# Fitting a nanobody to an acidic loop and an aromatic patch on elongation factor 1-beta

This site on elongation factor 1-beta from Thermoplasmata posed two chemical problems side by side. An aspartate-rich loop offered charges and backbone groups that are costly to strip of water, while neighbouring phenylalanines and aliphatic residues offered a greasy surface. The structures and binding outcomes here were all computed, with nothing measured in an assay.

Target sequence: MAEIYSVYELFPDGDSADVATIAAAVAKAVPAGVEVKKTEVREHVFGLKKVYAEFLLNADDEMIGSKLEDALSGIEGVGSIECVSSTNV

Starting nanobody: QVQLVESGGGLVQAGGSLRLSCAASGIIFKDYSMAWYRQDPGKQRALVARISLKGRTKYDDSVKGRFTISRDNAKNTVHLQMNSLKPEDTAVYYCNAMNLRLAEEYWGQGTQVTVSS

Structure prediction before any mutation:
């Protein structure tokens, strides 16, 4: 089984008040084949906040990365996402 | 360079309507949360309405049901439709643009709205 460990940051689409709700929604949003390893609300800059999350992906599905990104981008209140790292494990 | 240019302010009688417009240049508009703030003399600017990148809206309680914020990403504009205006809506209104990932914030120069009895 091929596995990928990926780290994402999720930025709110309107203001930072939504970040706790976004963080709580991550586990319900991920597609089959993705395990959530960590989810945190973190400080960004100038008092803004972001969601930091770590995932383990089953890479037997060649589309798993794009499925994860689509799911994360679809969380209500998420404006943008950024993959911070992605490592074969 | 970034510019936010407000228009549409002016003098109106109570019960009337105004439509504020803000034209943005120098930014990738779809990546910015857009808002209207107001400022009363001697006070800090206060949020009136915000529209997110994906079109979600938030309003100050005092304007809910009377004001509508909208955006047109093709024209790089944000609007505030102000209906059923009251004298207490009198203020300078500012356009605001915020990119929450890049932590970039820009302000317009403001437009005066005056509501007479």
């Amino acid at each position: 089984m091929a596995e990928i460990y990926s780290v994402y940051e999720l930025f709110p689409d309107g203001d930072s008040a939504d970040v706790a709700t976004i963080a709580a929604a991550v586990a319900k949003a991920v597609p089959a084949g993705v395990e959530v390893k960590k989810t945190e609300v973190r400080e960004h800059v100038f008092g803004l906040k972001k969601v930091y999350a770590e995932f383990l992906l089953n890479a037997d599905d060649e589309m798993i990365g794009s499925k994860l990104e689509d799911a994360l981008s679809g969380i209500e209140g998420v404006g943008s996402i950024e993959c911070v790292s992605s490592t074969n494990v | 360079q970034v510019q936010l240019v407000e228009s549409g302010g002016g003098l109106v009688q109570a019960g009337g309507s105004l439509r504020l417009s803000c034209a943005a240049s120098g930014i990738i508009f779809k990546d910015y949360s857009m808002a209207w703030y107001r400022q009363d003399p001697g006070k800090q600017r206060a949020l009136v309405a915000r529209i997110s990148l994906k079109g979600r809206t938030k309003y100050d309680d005092s304007v809910k049901g009377r004001f509508t914020i909208s955006r047109d990403n093709a024209k790089n504009t944000v609007h505030l439709q102000m209906n059923s205006l009251k004298p207490e809506d009198t203020a300078v209104y500012y356009c605001n643009a915020m990119n929450l990932r890049l932590a970039e914030e820009y302000w317009g120069q403001g437009t005066q709205v005056t509501v007479s009895s």

Numbering runs sequentially along each chain, without an antibody scheme. At the start, the binder's CDR2 faced the target's D13 to D15 loop, and its CDR3 reached target F11, H44 and F46.

## Step 1: R to A at position 56, A to E at position 103

For this variant, predicted affinity rose relative to the start. In CDR2, R56 had formed salt bridges with target D13 and D18, whereas A56 only grazed D13. In CDR3, A103 had rested on target F46, and E103 lay against H44 and V45.

The pose shifted too. Binder S33, R50 and L100 lost contacts with target G14, but M98 reached F46, and L100 gained F11 and a backbone hydrogen bond to H44. Better CDR3 seating may have outweighed the lost salt bridges, though neither change could be credited alone. Both were kept.

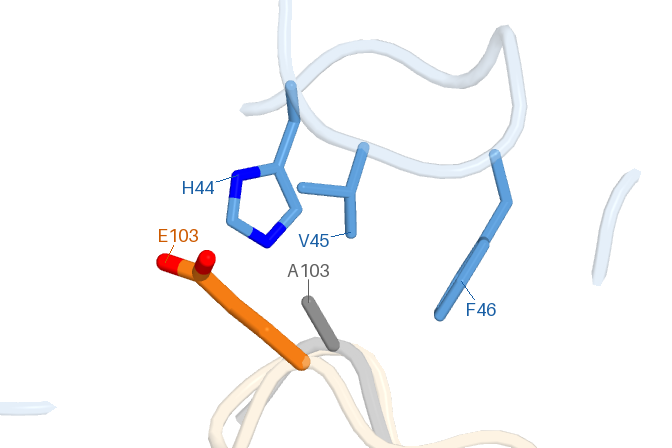
A to E at position 103 near target H44, V45 and F46, with the old binder laid onto the new pose (old side chain gray, new orange, target blue). These views use one predicted model apiece and draw its polar contacts as dashes; the text counts only contacts that most of the models share.

## Step 2: L to E at position 53

So here's the deal with this change: it was predicted to bind better, and it carried forward. L53 had packed on target G79. E53 kept the backbone hydrogen bond to target D13 and added a bond to the G14 backbone, which apparently repaid the cost of putting a negative charge near D13.

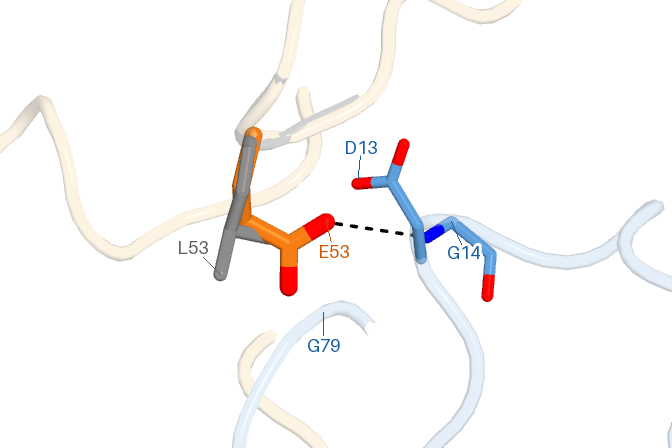
L to E at position 53, with target D13, G14 and G79.

## Step 3: M to F at position 98, R to F at position 101

Under these CDR3 changes, the modelled interaction was strongly disfavoured. M98 had packed on target F46 and L48, and R101 on F11 and E82. The variant had no reliable pose, so its contacts could not show which ring caused trouble. Both changes were dropped.

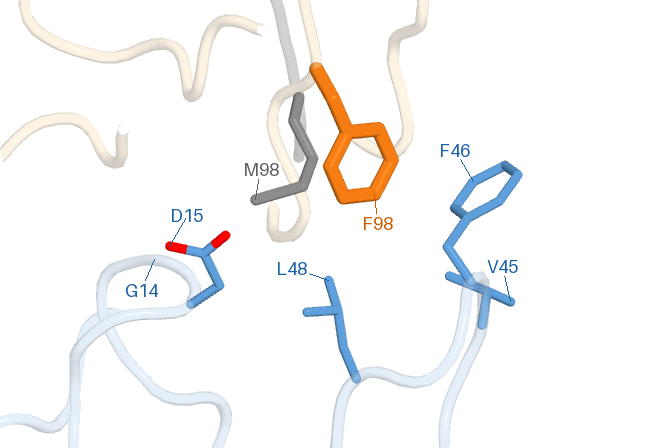
M to F at position 98, with target G14, D15, V45, F46 and L48.

## Step 4: N to S at position 99

With this change, the running best was roughly matched in predicted binding and stayed in place. Either side chain only brushed target F46, consistent with a peripheral CDR3 position. New packing of binder K54 on target G79 and binder R101 on target S80 brought no clear benefit.

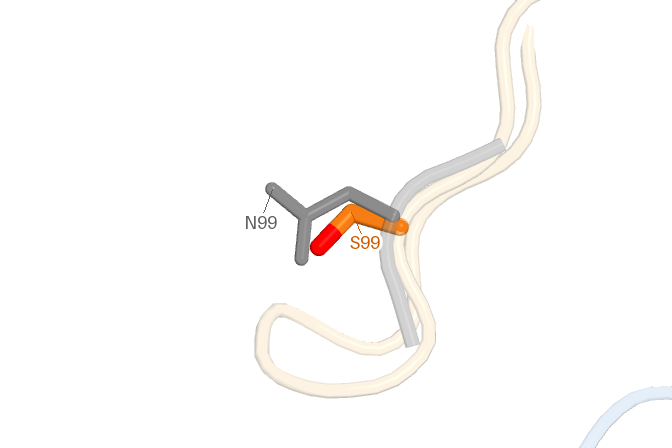
N to S at position 99, with no target residue close enough to draw.

## Step 5: S to G at position 52, A to Y at position 56

The computed call on this pair was unfavourable, and it was set aside. S52 had hydrogen-bonded to and packed on target D13, while G52 hardly touched the loop. Y56 added packing on D13 and binder K54 gained target V78 and G79, but binder R50 lost its salt bridge to target D15. Either change could have been responsible.

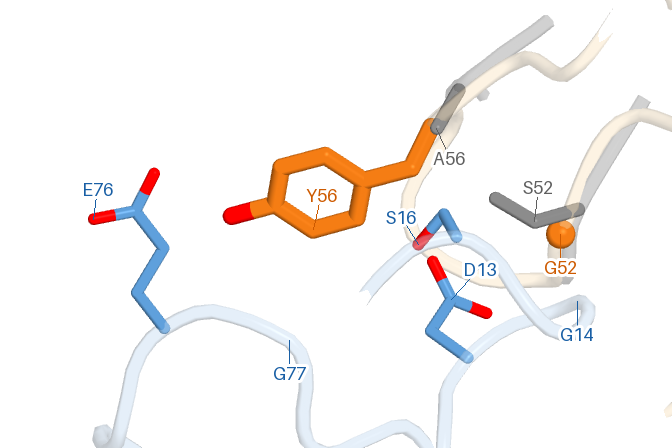
S to G at position 52 and A to Y at position 56, with target D13, G14, S16, E76 and G77.

## Step 6: E to T at position 53

Taken on its own, this change strongly disfavoured predicted binding. T53 removed the like-charge pairing and added a hydrogen bond and packing with target D13. However, the G14 bond vanished, binder K54 lost its D13 contacts, and binder R101 traded target E82 for S80. Threonine was probably too short to do glutamate's job, and E53 stayed.

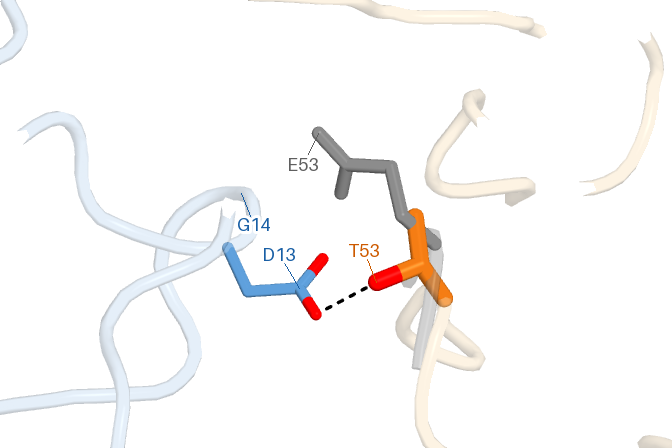
E to T at position 53, with target D13 and G14.

## Step 7: K to G at position 54, E to A at position 103

For this variant, predicted affinity fell sharply, and it was discarded. K54 had held target D13 and hydrogen-bonded to the S73 and V78 backbones, a natural job for a long, amine-tipped side chain. G54 barely reached D13, while A103 kept target V45 but lost H44. The binder's E53 bond to G14 and K58 salt bridge to D15 also went, so the blame could not be apportioned.

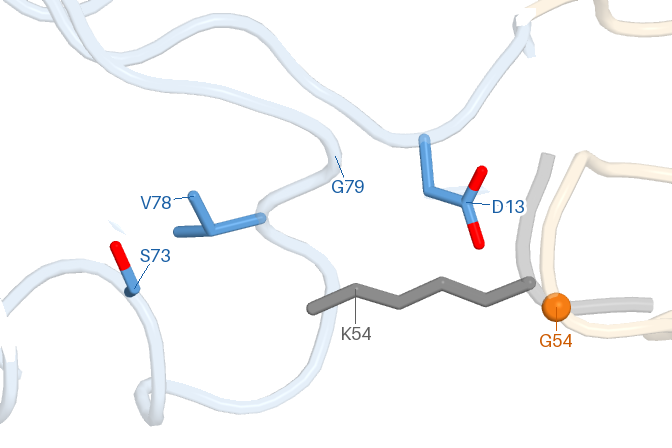
K to G at position 54, with target D13, S73, V78 and G79.

## Step 8: E to Y at position 53

Tyrosine here was predicted to bind far worse, so glutamate remained. Y53 packed on target G79 and hydrogen-bonded to the G79 and S80 backbones, but gave up D13 and G14. Binder K54 lost its backbone bond to D13 as well. Holding the acidic loop seemed to matter more than reaching the adjacent strand.

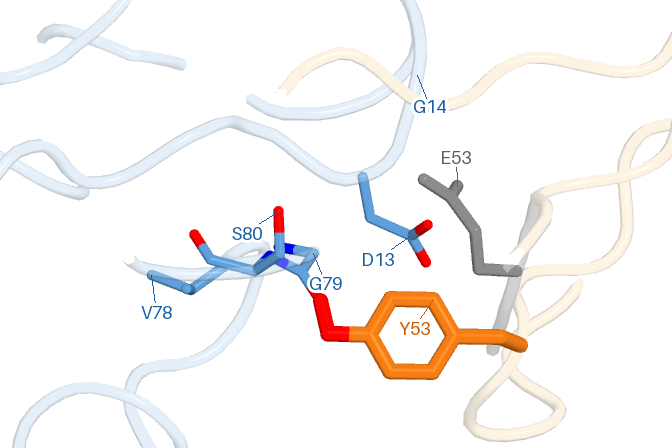
E to Y at position 53, with target D13, G14 and V78 to S80.

## Step 9: L to F at position 100

Under this change, the modelled interaction was heavily disfavoured, and L100 stayed. Leucine had nestled among target F11, P12, H44, F46 and L48, with a backbone bond to H44. F100 gave no trustworthy pose, so overcrowding by the larger ring was only a plausible guess.

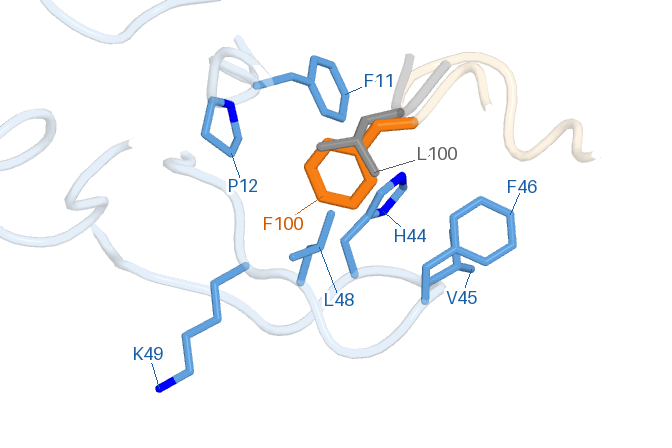
L to F at position 100, with target F11, P12, H44 to F46, L48 and K49.

## Step 10: M to V at position 98

Against this variant, the running best remained by far the better predicted binder. M98 had spanned target F46 and L48, whereas V98 touched only F46, and binder E53 lost its bond to target G14. Short, branched valine likely lacked methionine's flexible reach.

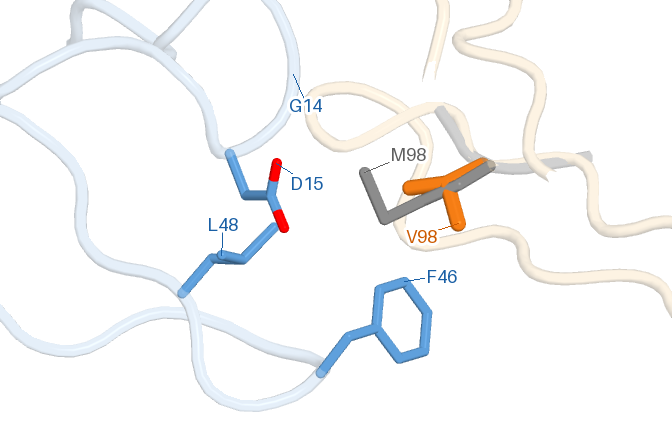
M to V at position 98, with target G14, D15, F46 and L48.

## Step 11: S to G at position 52, N to S at position 99

The computed call on this pair was favourable, making it the running best. G52 gave up serine's contacts with target D13, and position 99 still just skimmed F46. Binder G55 gained a backbone bond to D13, K54 moved its packing from D13 to target V78 and G79, and L100 lost F46.

Since S99 alone had been neutral, glycine probably helped by letting CDR2 settle around D13, although it was never tried alone. That also cast suspicion on Y56 in step 5.

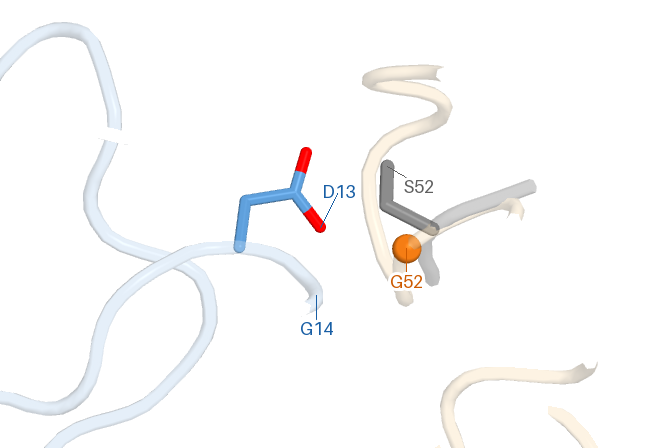
S to G at position 52, with target D13 and G14.

## Step 12: A to V at position 56

By itself, this change disfavoured predicted binding and was not kept. A56 by now both packed on target D13 and bonded to it through the backbone. V56 kept only the packing, and binder G55 lost its D13 bond too, suggesting that extra bulk disturbed the turn.

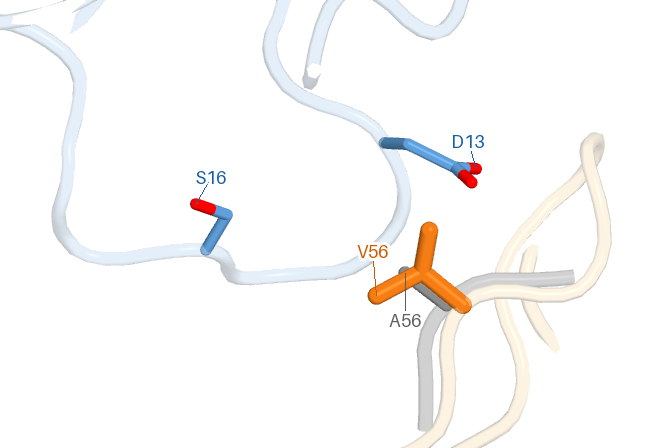
A to V at position 56, with target D13 and S16.

## Step 13: G to P at position 55, R to W at position 101

For this variant, predicted affinity dropped steeply, leaving the running best unchanged. Proline has no backbone NH to donate, and P55 lost glycine's bond to target D13. Binder E53 and K54 lost their bonds to G14 and D13, respectively. W101 kept target F11 and S80 but lost E82, so either change may have contributed.

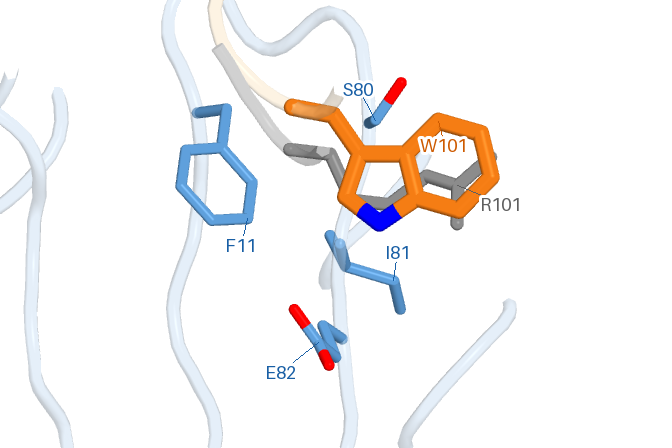
R to W at position 101, with target F11 and S80 to E82.

## Step 14: R to I at position 50, L to K at position 100

Here's the deal with this pair: it was predicted to bind much worse and was dropped. I50 still packed on target G14 and D15 but could not form arginine's salt bridge. K100 added bonds to the target's P12 and G14 backbones, yet lost packing on H44 and brought charge into a greasy patch. Both were plausible costs, as was the lost bond from binder E53 to G14.

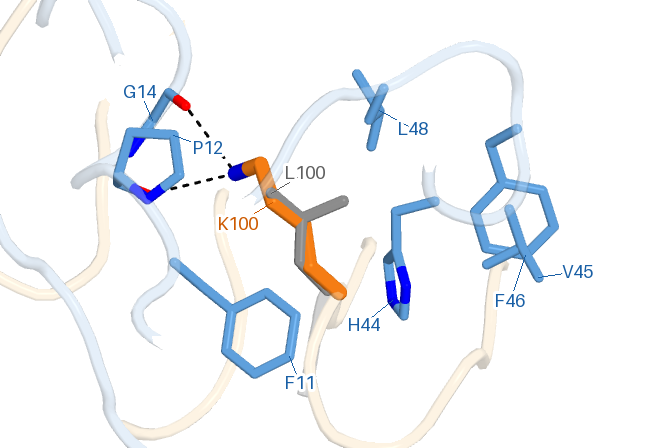
L to K at position 100, with target F11, P12, G14, H44 to F46 and L48.

## Step 15: R to E at position 50, A to H at position 56

Under these changes, the modelled interaction was greatly disfavoured, and neither was retained. E50 replaced the salt bridge to target D15 with a bond to its backbone, placing acid beside acid. H56 kept the backbone bond to target D13 but lost the packing. Binder E53 and G55 also lost bonds to the loop, and M98 lost target L48.

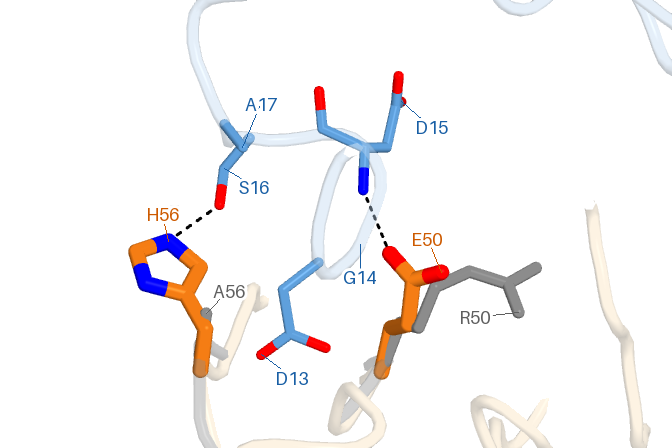
R to E at position 50 and A to H at position 56, with target D13 to A17.

## Step 16: K to R at position 58, R to Y at position 101

The running best held on as the better predicted binder. K58 had only grazed target D15 and S16, whereas R58 made a salt bridge with D15 and packed on S16. Y101 kept target F11 and E82 but lost S80. Removing the positive charge near E82 may have outweighed that gain, though the contacts did not settle it.

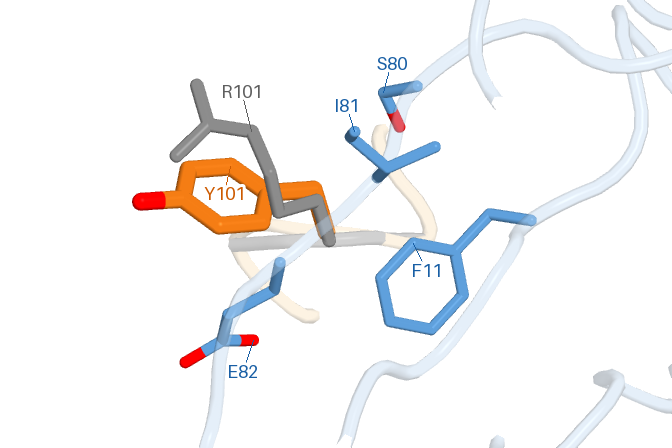
R to Y at position 101, with target F11 and S80 to E82.

## What this target wants from a binder

The best design came from step 11 and carried G52, E53, A56, S99 and E103. It had a confidently modelled interface and was predicted to bind far better than the start.

Final nanobody: QVQLVESGGGLVQAGGSLRLSCAASGIIFKDYSMAWYRQDPGKQRALVARIGEKGATKYDDSVKGRFTISRDNAKNTVHLQMNSLKPEDTAVYYCNAMSLRLEEEYWGQGTQVTVSS

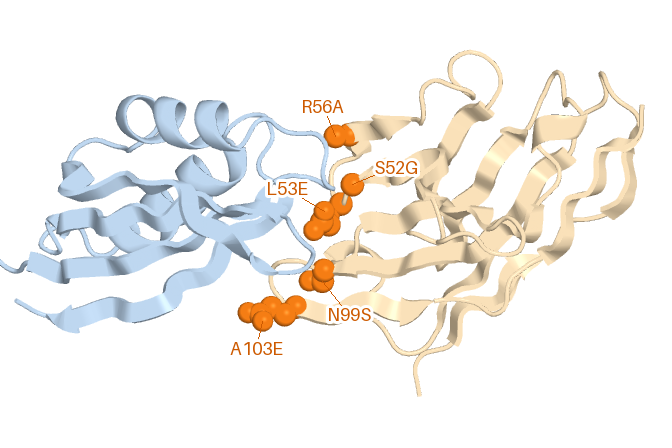
The final complex, with target pale blue, binder pale orange and side chains that differ from the start as orange spheres.

At the acidic loop, the predictions favoured a compact CDR2 turn, with small residues at 52, 55 and 56 and the backbone of 53 to 56 bonding to target D13. They preferred glutamate at 53, reaching target G14, over leucine, threonine or tyrosine. Long basic side chains flanked it: R50 paired with target D15, and K54 with the S73 and V78 backbones.

At the greasy patch, they favoured flexible M98 across target F46 and L48, and aliphatic L100 among F11, P12, H44 and L48. Binder R101 lay along target F11, S80 and E82, E103 on H44 and V45, and E105 on F46.

The predictions argued against bulk at 56, valine at 98 and phenylalanine at 100. Rings at 98 or 101, proline at 55 and removal of R50 or K54 also fared poorly, though only in paired changes. Extra salt bridges did not guarantee better predicted binding, and the fit of the two loops seemed to count for more.